# Minibinder interface with a DUF3015 domain-containing protein

Target, a DUF3015 domain-containing protein from Gammaproteobacteria (possibly a single domain of it): MRTWFFVLIIAVTCGLSLPTEARQKGGRVQLVESNFEYIIQTLATADLAAGRCQHAIGSGDNAEQLSEVTLATLINIRDSSLSENVRVTLFNGTLQRARDPQFQQTFQASYCEPNNMVDLTGKVLEINDAVNRETR

Starting minibinder, 79 residues: MKKKFMSDEDWFKEMLEYLKDYLNNVIFGKGKNPSKEEKKAALSPRMQFAYEKSPVFKKLVEKRFGGDLDKLFEAILKA

Structure prediction before any mutation:
């Protein structure tokens, strides 16, 4: 029983700790507390990449697209009929993460690669779709 | 009992502070010294998008700045 608990905890933690790409591949995003960190991290990462990649060679159009979908998603969260708790948590949480100097230092030049920017755009669009599914 | 309600004015203030930080620490970063015109050009797409796509943001820019995005930009620099 107790040994089984250790195995279950480790397996669940490892599964839940899979990279953001694995979570996206695993299905649709739901607006539940267990996904709030993923949503905040994804939107803040997209915001960081959009700003830092604006002038990267071959990435300007992708950075502009990513900037627009990210800002649109943040506006959608704020202006939606989502509960006040959810709107404040996701919107303020994302802005606070985006302004955090320690988070800003996580930027990697590889974020500006076209495939990675397209992948981020897809993740942001799925989050926006989740907001639309939960609202009127 | 309930979370603090985020008023439109509180949201607007948060957006201006966010845009200032984004301009100075994400787009240009430390060690860069962009001109005011370079800063405006870099931030203009986000200001225009928020103005066009958020009725709440548009209303507050109109109320405070008469819809003048140049005045909005100056307010962001001071936020």
């Amino acid at each position: 029983m107790r040994t089984w608990f250790f195995v279950l905890i480790i397996a669940v933690t490892c599964g839940l700790s899979l990279p953001t790409e694995a979570r996206q591949k695993g299905g649709r995003v739901q607006l539940v507390e267990s996904n709030f960190e993923y949503i905040i991290q994804t939107l803040a990462t997209a915001d960081l990449a959009a700003g830092r990649c604006q002038h990267a060679i071959g990435s300007g159009d992708n950075a502009e697209q990513l900037s627009e979908v990210t800002l649109a998603t943040l506006i959608n969260i704020r202006d939606s009929s989502l509960s006040e708790n959810v709107r404040v948590t996701l919107f303020n949480g994302t802005l606070q993460r985006a302004r955090d100097p320690q988070f800003q230092q996580t930027f990697q030049a590889s974020y500006c690669e076209p495939n990675n920017m397209v992948d981020l755009t897809g993740k942001v669009l799925e989050i926006n779709d989740a907001v639309n599914r939960e609202t009127r | 009992m309930k979370k603090k309600f985020m008023s439109d004015e509180d949201w607007f203030k948060e957006m201006l502070e966010y845009l200032k930080d984004y301009l100075n620490n994400v787009i240009f970063g430390k060690g860069k010294n962009p001109s005011k015109e370079e800063k405006k050009a870099a931030l203009s797409p986000r200001m225009q998008f928020a103005y066009e796509k958020s009725p709440v943001f548009k209303k507050l820019v109109e109320k405070r700045f008469g819809g003048d995005l140049d005045k909005l930009f100056e307010a962001i620099l001071k936020a």

The site was mostly helical, with hydrophobic target residues L71, I75, F91 and L95 among charged ones such as D47, R52, R78 and R99. Binder helix 1 ran from target R78 and F91 to target G51 and R52, while binder helix 2 lay against target E68, L71 and A72.

The structures and binding effects described here may be plausible, but all were computed and none was measured. Each round made one or more swaps in the parent, the best binder up to that point.

## Helix 1 and helix 2 across the target face

Round 1 made W11F and E17Q, both in helix 1. With these applied, predicted binding was enhanced, and the variant became the parent. F11 kept the tryptophan's contacts with target R78 and F91, while Q17 gave up a salt bridge to target R99. Binder M6 gained a backbone hydrogen bond to target R78, and binder K53 reached target A72 and I75. The smaller ring may have let the binder settle differently, but neither swap was tested alone.

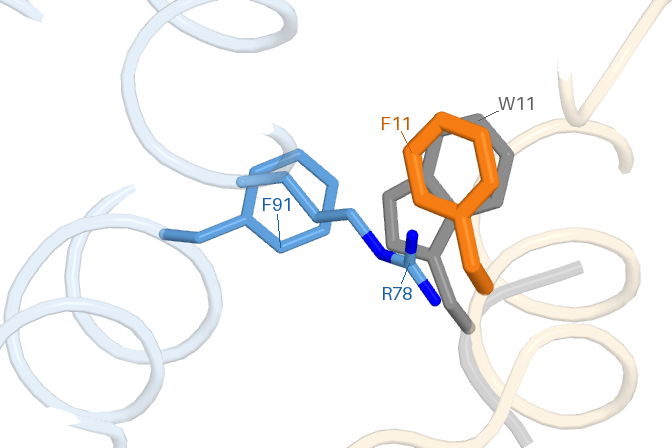
W11F beside target R78 and F91, with the old side chain in gray, the new one in orange and target residues in blue. Only one of the repeated predictions is pictured each time, with dashes for its possible hydrogen bonds; the text goes by what most predictions agree on, which may be fewer bonds.

Round 2 paired E14S in helix 1 with R46N in helix 2. The computed call was binding sharply down, with no reliable placement on the target. In the parent, E14 formed a salt bridge to target R99, and R46 hydrogen-bonded to target S67 and lay along L71. Both replacements were probably too short for those roles.

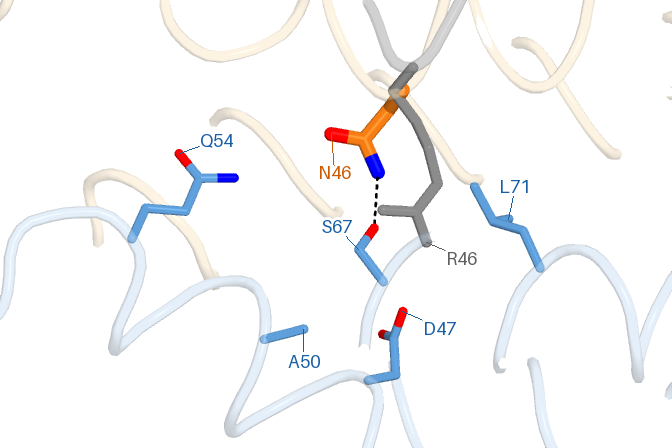
R46N near target D47, S67 and L71.

The F11N and R46L variant of round 3, built from the same parent, was predicted to be the far weaker binder. It could not be positioned with confidence. Asparagine removed the ring that had rested on target R78 and F91, and leucine could not hydrogen-bond to target S67. Either loss could have been responsible.

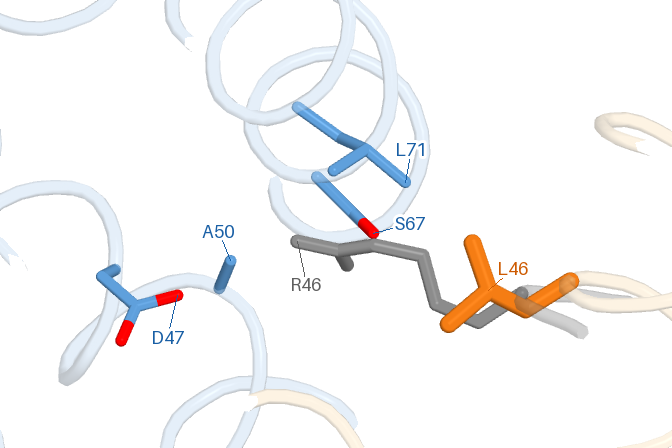
R46L near target D47, S67 and L71, with the variant laid onto the parent's pose.

With F49V applied in round 4, modelled binding was reduced. This helix 2 phenylalanine had covered target E68, L71 and A72. Valine no longer reached A72, and binder K53 lost its contact there too, which suggested that the patch suited a broader side chain.

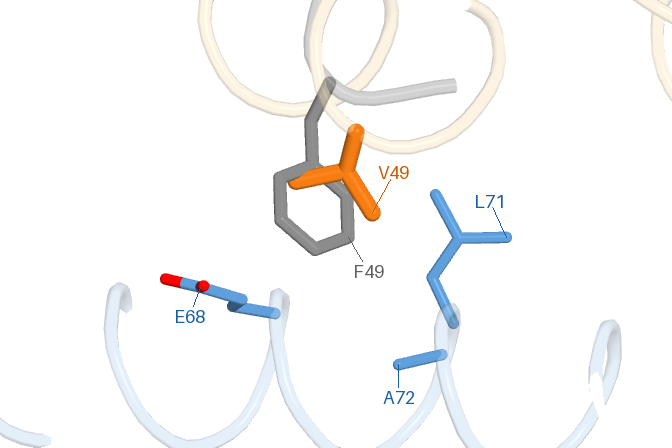
F49V against target E68, L71 and A72.

## The N-terminal loop and the length of helix 1

For K3R in round 5, the call was flat predicted binding, so the parent stayed. K3, in the binder's N-terminal loop, had only grazed target V88, and arginine found no lasting partner. The position appeared to lie outside the working interface.

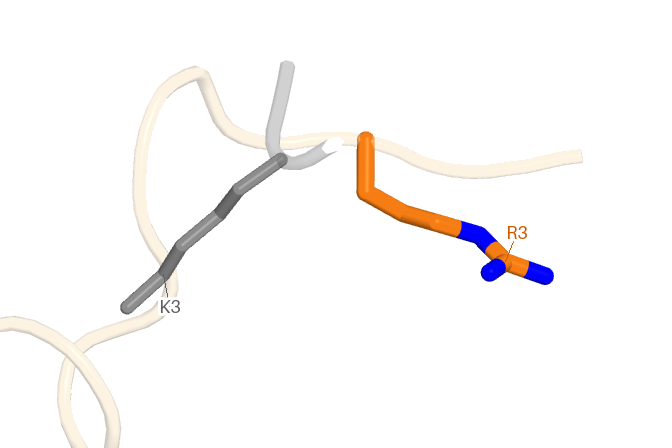
K3R, with the old binder laid onto the new pose and no target residue close enough to draw.

Round 6 built M15V and Y22W into helix 1 and gave a much weaker binder by prediction, with no trustworthy bound arrangement. M15 had touched target L71, while Y22 lay over target G51 and hydrogen-bonded to Q54. Valine may have fallen short, or tryptophan may have been too bulky so near the target backbone.

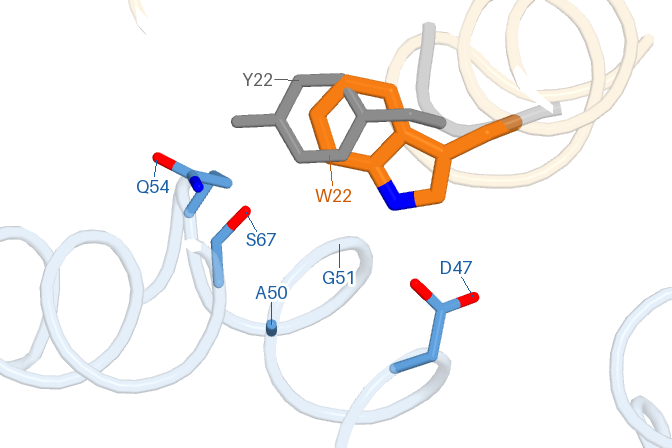
Y22W near target A50, G51 and Q54.

With F11V and V26A applied toward opposite ends of helix 1 in round 7, expected binding was reduced. V11 kept target R78 but lost F91, and A26 only skimmed target G51 and Q54, where valine had sat firmly. Binder M6 and D8 also lost their polar links to target R78. Both swaps removed hydrophobic bulk, and their effects could not be separated.

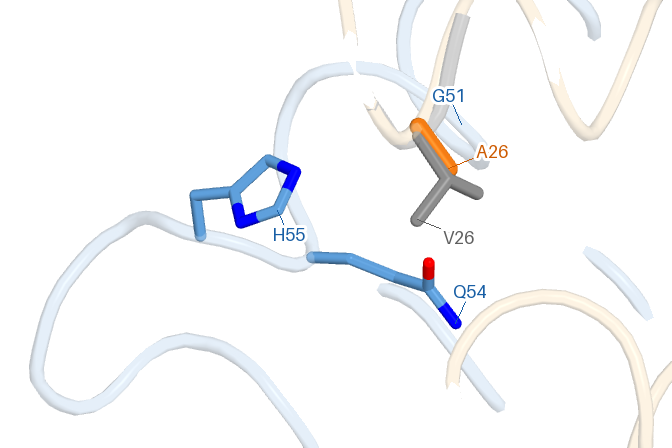
V26A beside target G51, Q54 and H55.

## Around target I75, Q54 and S67

Round 8 combined E14K with S54Y, in the loop after helix 2. The predicted call was binding far down, and no dependable complex emerged. Lysine put a positive charge where E14 had paired with target R99, and tyrosine put a large ring where serine had fitted against target I75. Repulsion and crowding were both plausible causes.

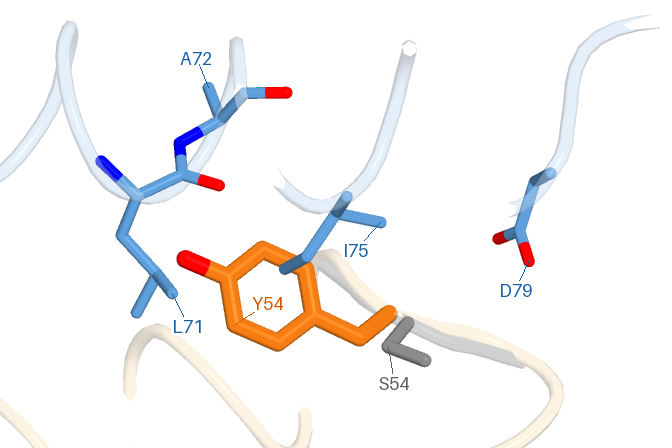
S54Y near target I75 and D79, with the variant laid onto the parent's pose.

The F5Y and Y22F variant of round 9 was modelled as neither stronger nor weaker than the parent and was not kept. Y5 met target E84 as phenylalanine had. F22 stayed on target G51 without the hydrogen bond to Q54, so the hydroxyl of binder Y22 seemed dispensable.

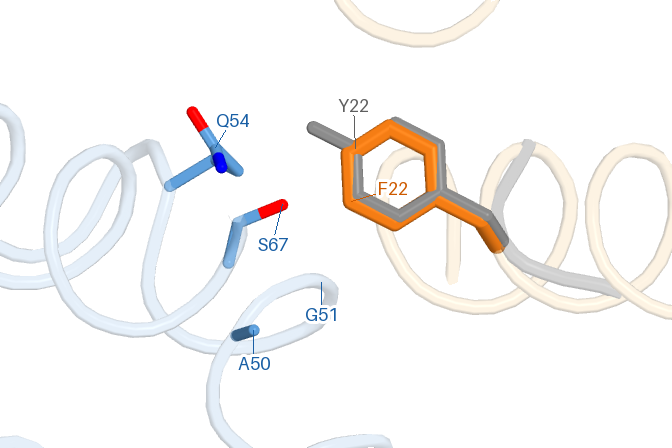
Y22F beside target A50, G51, Q54 and S67.

With F11W and R46Y applied in round 10, predicted binding was greatly reduced. The restored tryptophan touched target R87 and V88 as well as R78 and F91, and Y46 hydrogen-bonded to target Q54 and S67, so the local contacts did not explain the drop. Elsewhere, binder M6 lost its hold on target R78 and F91, and binder M15 left target L71 for F91. Those shifts, or the loss of positive charge near target D47, may have mattered more.

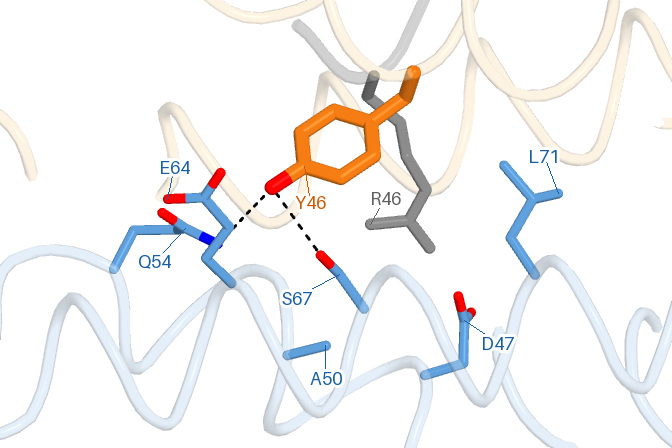
R46Y among target D47, Q54, S67 and L71.

Round 11 made two loop swaps, F28D and S54L. The computed call was binding steeply down, with the binder's placement left uncertain. F28 had leaned on target R52, and S54 on target I75. As in round 8, a larger residue at binder position 54 may have been hard to accommodate, although a second swap again clouded the reading.

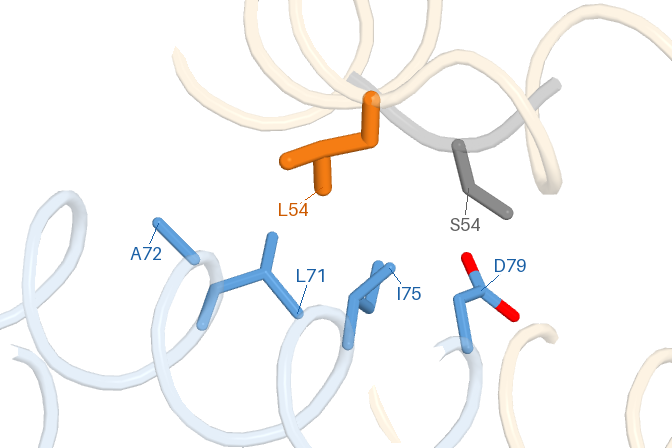
S54L near target L71, A72, I75 and D79.

The F49A variant was built from the parent in round 12 and was predicted to be the weaker binder. Alanine lost target E68 and A72 and only brushed L71. Binder M15 and K53 also slipped off target L71 and I75, respectively. A new salt bridge from binder K53 to target E68 apparently did not make up for the missing ring.

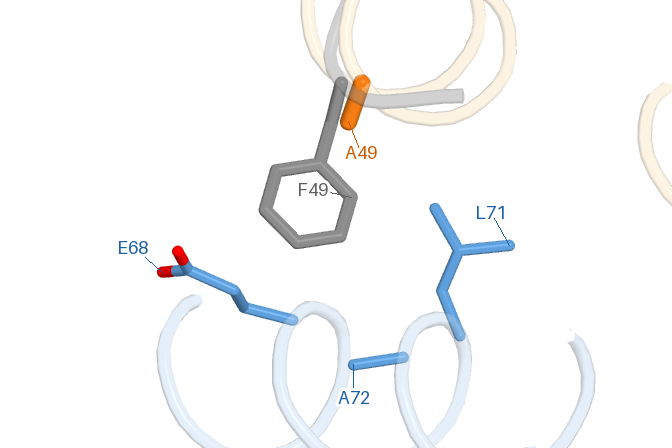
F49A facing target E68, L71 and A72.

## Helix 1 from target R52 to L95

With F11H and N25D applied in round 13, expected binding was severely reduced, and no convincing bound structure was found. N25, late in helix 1, had nestled against target G51 and R52 and hydrogen-bonded to the latter. Aspartate might seem a natural partner for arginine, but a partly buried charge is costly. Histidine also put a more polar ring beside target F91, so either swap could have hurt.

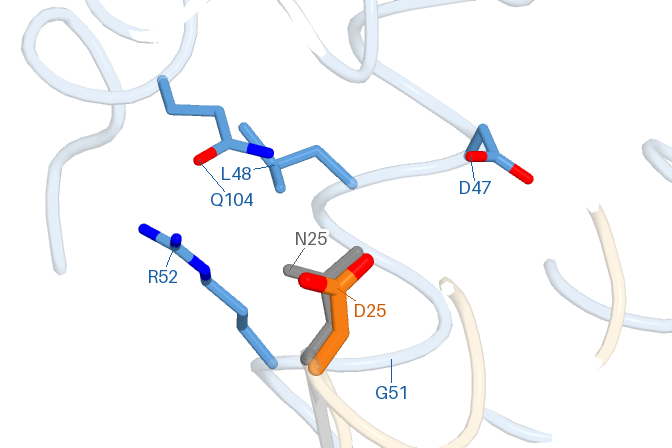
N25D near target D47, G51 and R52.

For Y22F with N25G in round 14, the call was predicted binding far down. F22 still lay on target G51 and Q54, but G25 scarcely reached target G51 and R52 and lost the hydrogen bond. Binder K53 also left target A72 and I75. Since Y22F had been tolerated in round 9, N25G was the likelier cause, perhaps because glycine both removed a contact and loosened the helix.

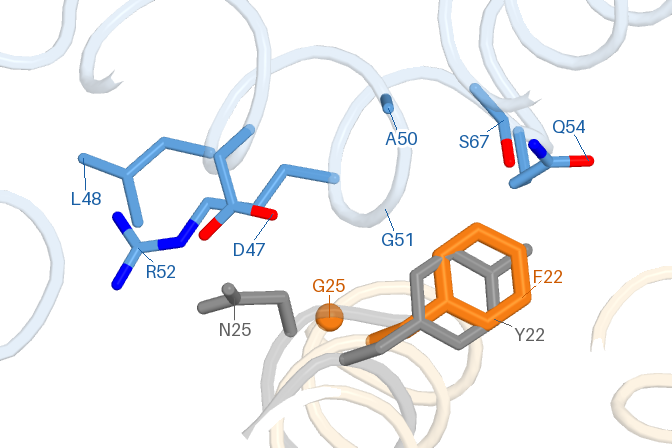
Y22F and N25G beside target G51, R52 and Q54.

The Y18I variant of round 15 was modelled as the stronger binder and became the parent, carrying W11F and E17Q with it. Midway along helix 1, tyrosine had touched target D47 and L71, whereas isoleucine met target L95. Binder E14 also gained L95, and binder F5 settled onto target R78 and F91. A compact aliphatic side chain probably suited this hydrophobic stretch and let the neighboring parts of the binder seat more closely.

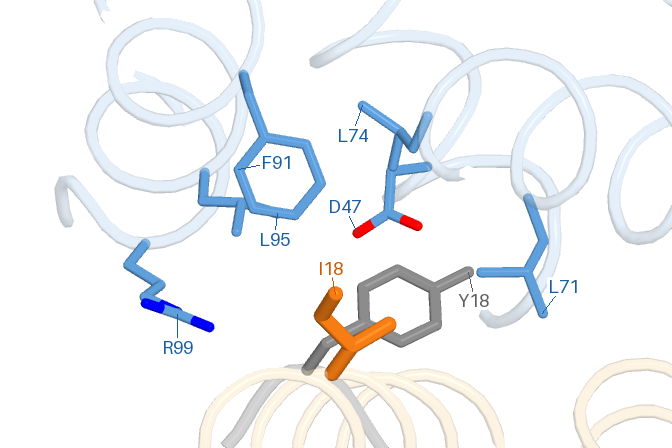
Y18I among target D47, L71, F91 and L95.

## The loop after helix 1 and its flanking helices

With F28K applied to the new parent in round 16, predicted binding was maintained, and the swap was not carried forward. Lysine gave up the ring's contact with target R52 and brought a like charge near it, but gained a hydrogen bond to target Q104. These effects may have cancelled.

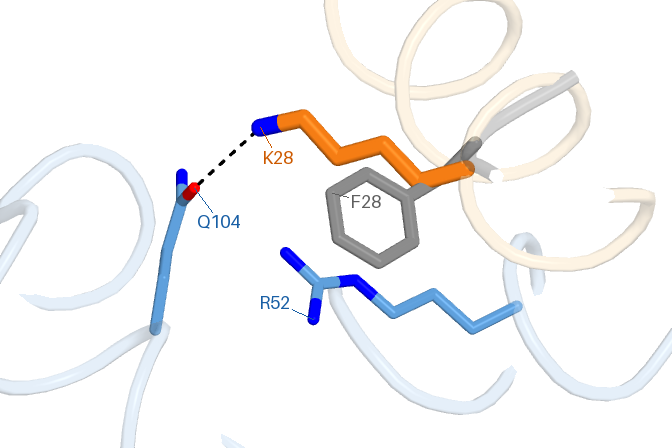
F28K near target R52 and Q104.

Round 17 joined the loop swap K30V to F49V. The computed call was binding flat, and the parent stood. V30 left target H55, and V49 again missed target A72. New contacts formed from binder Y22, A42 and P45 to target S67, I57 and E64, respectively. They may have offset the cost seen in round 4, but whether K30V or the changed parent made the difference was unresolved.

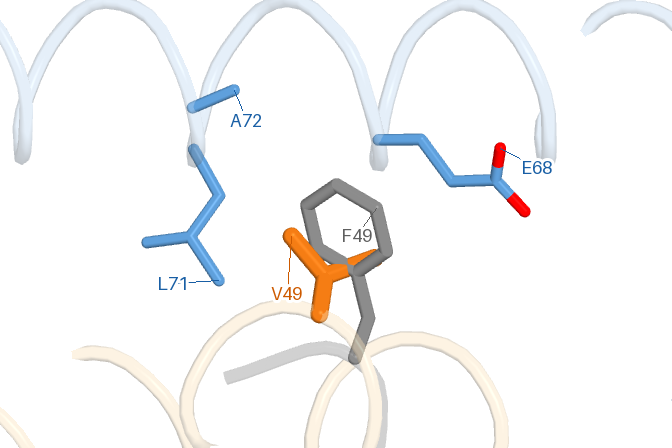
F49V beside target E68, L71 and A72.

The Y22H and K30V variant of round 18 was predicted to be neither stronger nor weaker than the parent and was set aside. H22 kept the contact with target A50 and the hydrogen bond to Q54, though it lost G51, and V30 touched target H55 as lysine had. A smaller polar ring seemed able to do much of tyrosine's job.

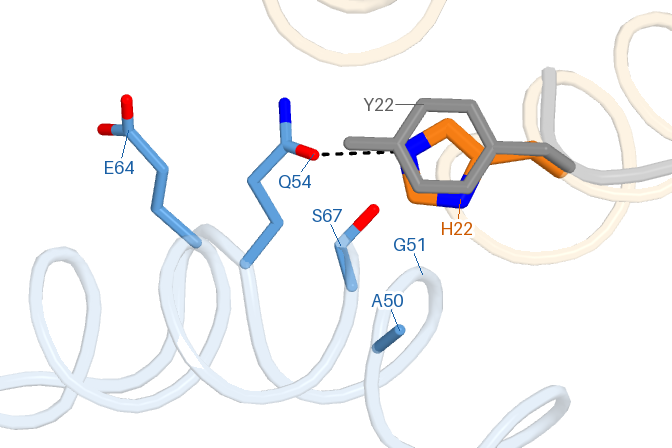
Y22H near target A50, G51 and Q54.

## The whole interface

The best design came from round 15 and carried W11F, E17Q and Y18I: MKKKFMSDEDFFKEMLQILKDYLNNVIFGKGKNPSKEEKKAALSPRMQFAYEKSPVFKKLVEKRFGGDLDKLFEAILKA

It was predicted to bind far better than the starting design, and its interface was modelled with confidence.

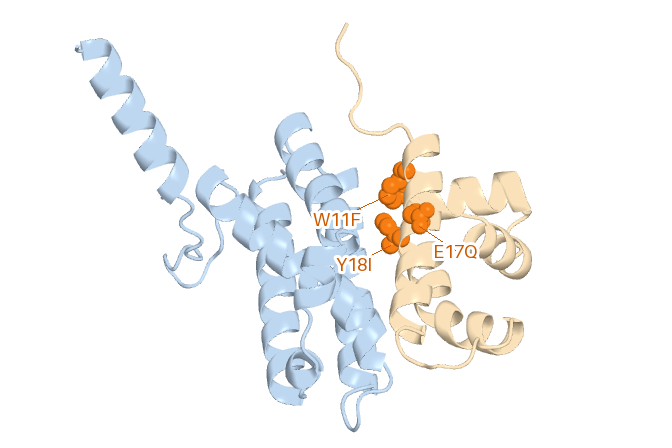
The final complex, with the target in pale blue, the binder in pale orange and the side chains changed by W11F, E17Q and Y18I as orange spheres.

The predictions favored hydrophobic side chains of moderate size along binder helix 1: phenylalanine at 11 against target R78 and F91, and isoleucine at 18 against target L95, the only gain traced to a single swap. Binder F5, M6 and M15 extended this surface. On helix 2, phenylalanine at 49 was the safest cover for target E68, L71 and A72, since smaller residues lowered predicted binding when tried alone.

Around that core, the favored design paired acidic binder D8 with target R78, and binder E14 and D21 with target R99. It kept a neutral amide at binder 25 for target R52, and arginine at binder 46 for target D47 and S67. Binder position 22 accepted tyrosine, phenylalanine or histidine, and positions 3, 28 and 30 each tolerated a swap.

The predictions disfavored variants with small or polar residues at binder 11, loss of the acid at 14, tryptophan at 22, glycine or aspartate at 25, replacement of R46, or bulk at 54. Each of these came with a second swap, so they remained cautions rather than isolated effects.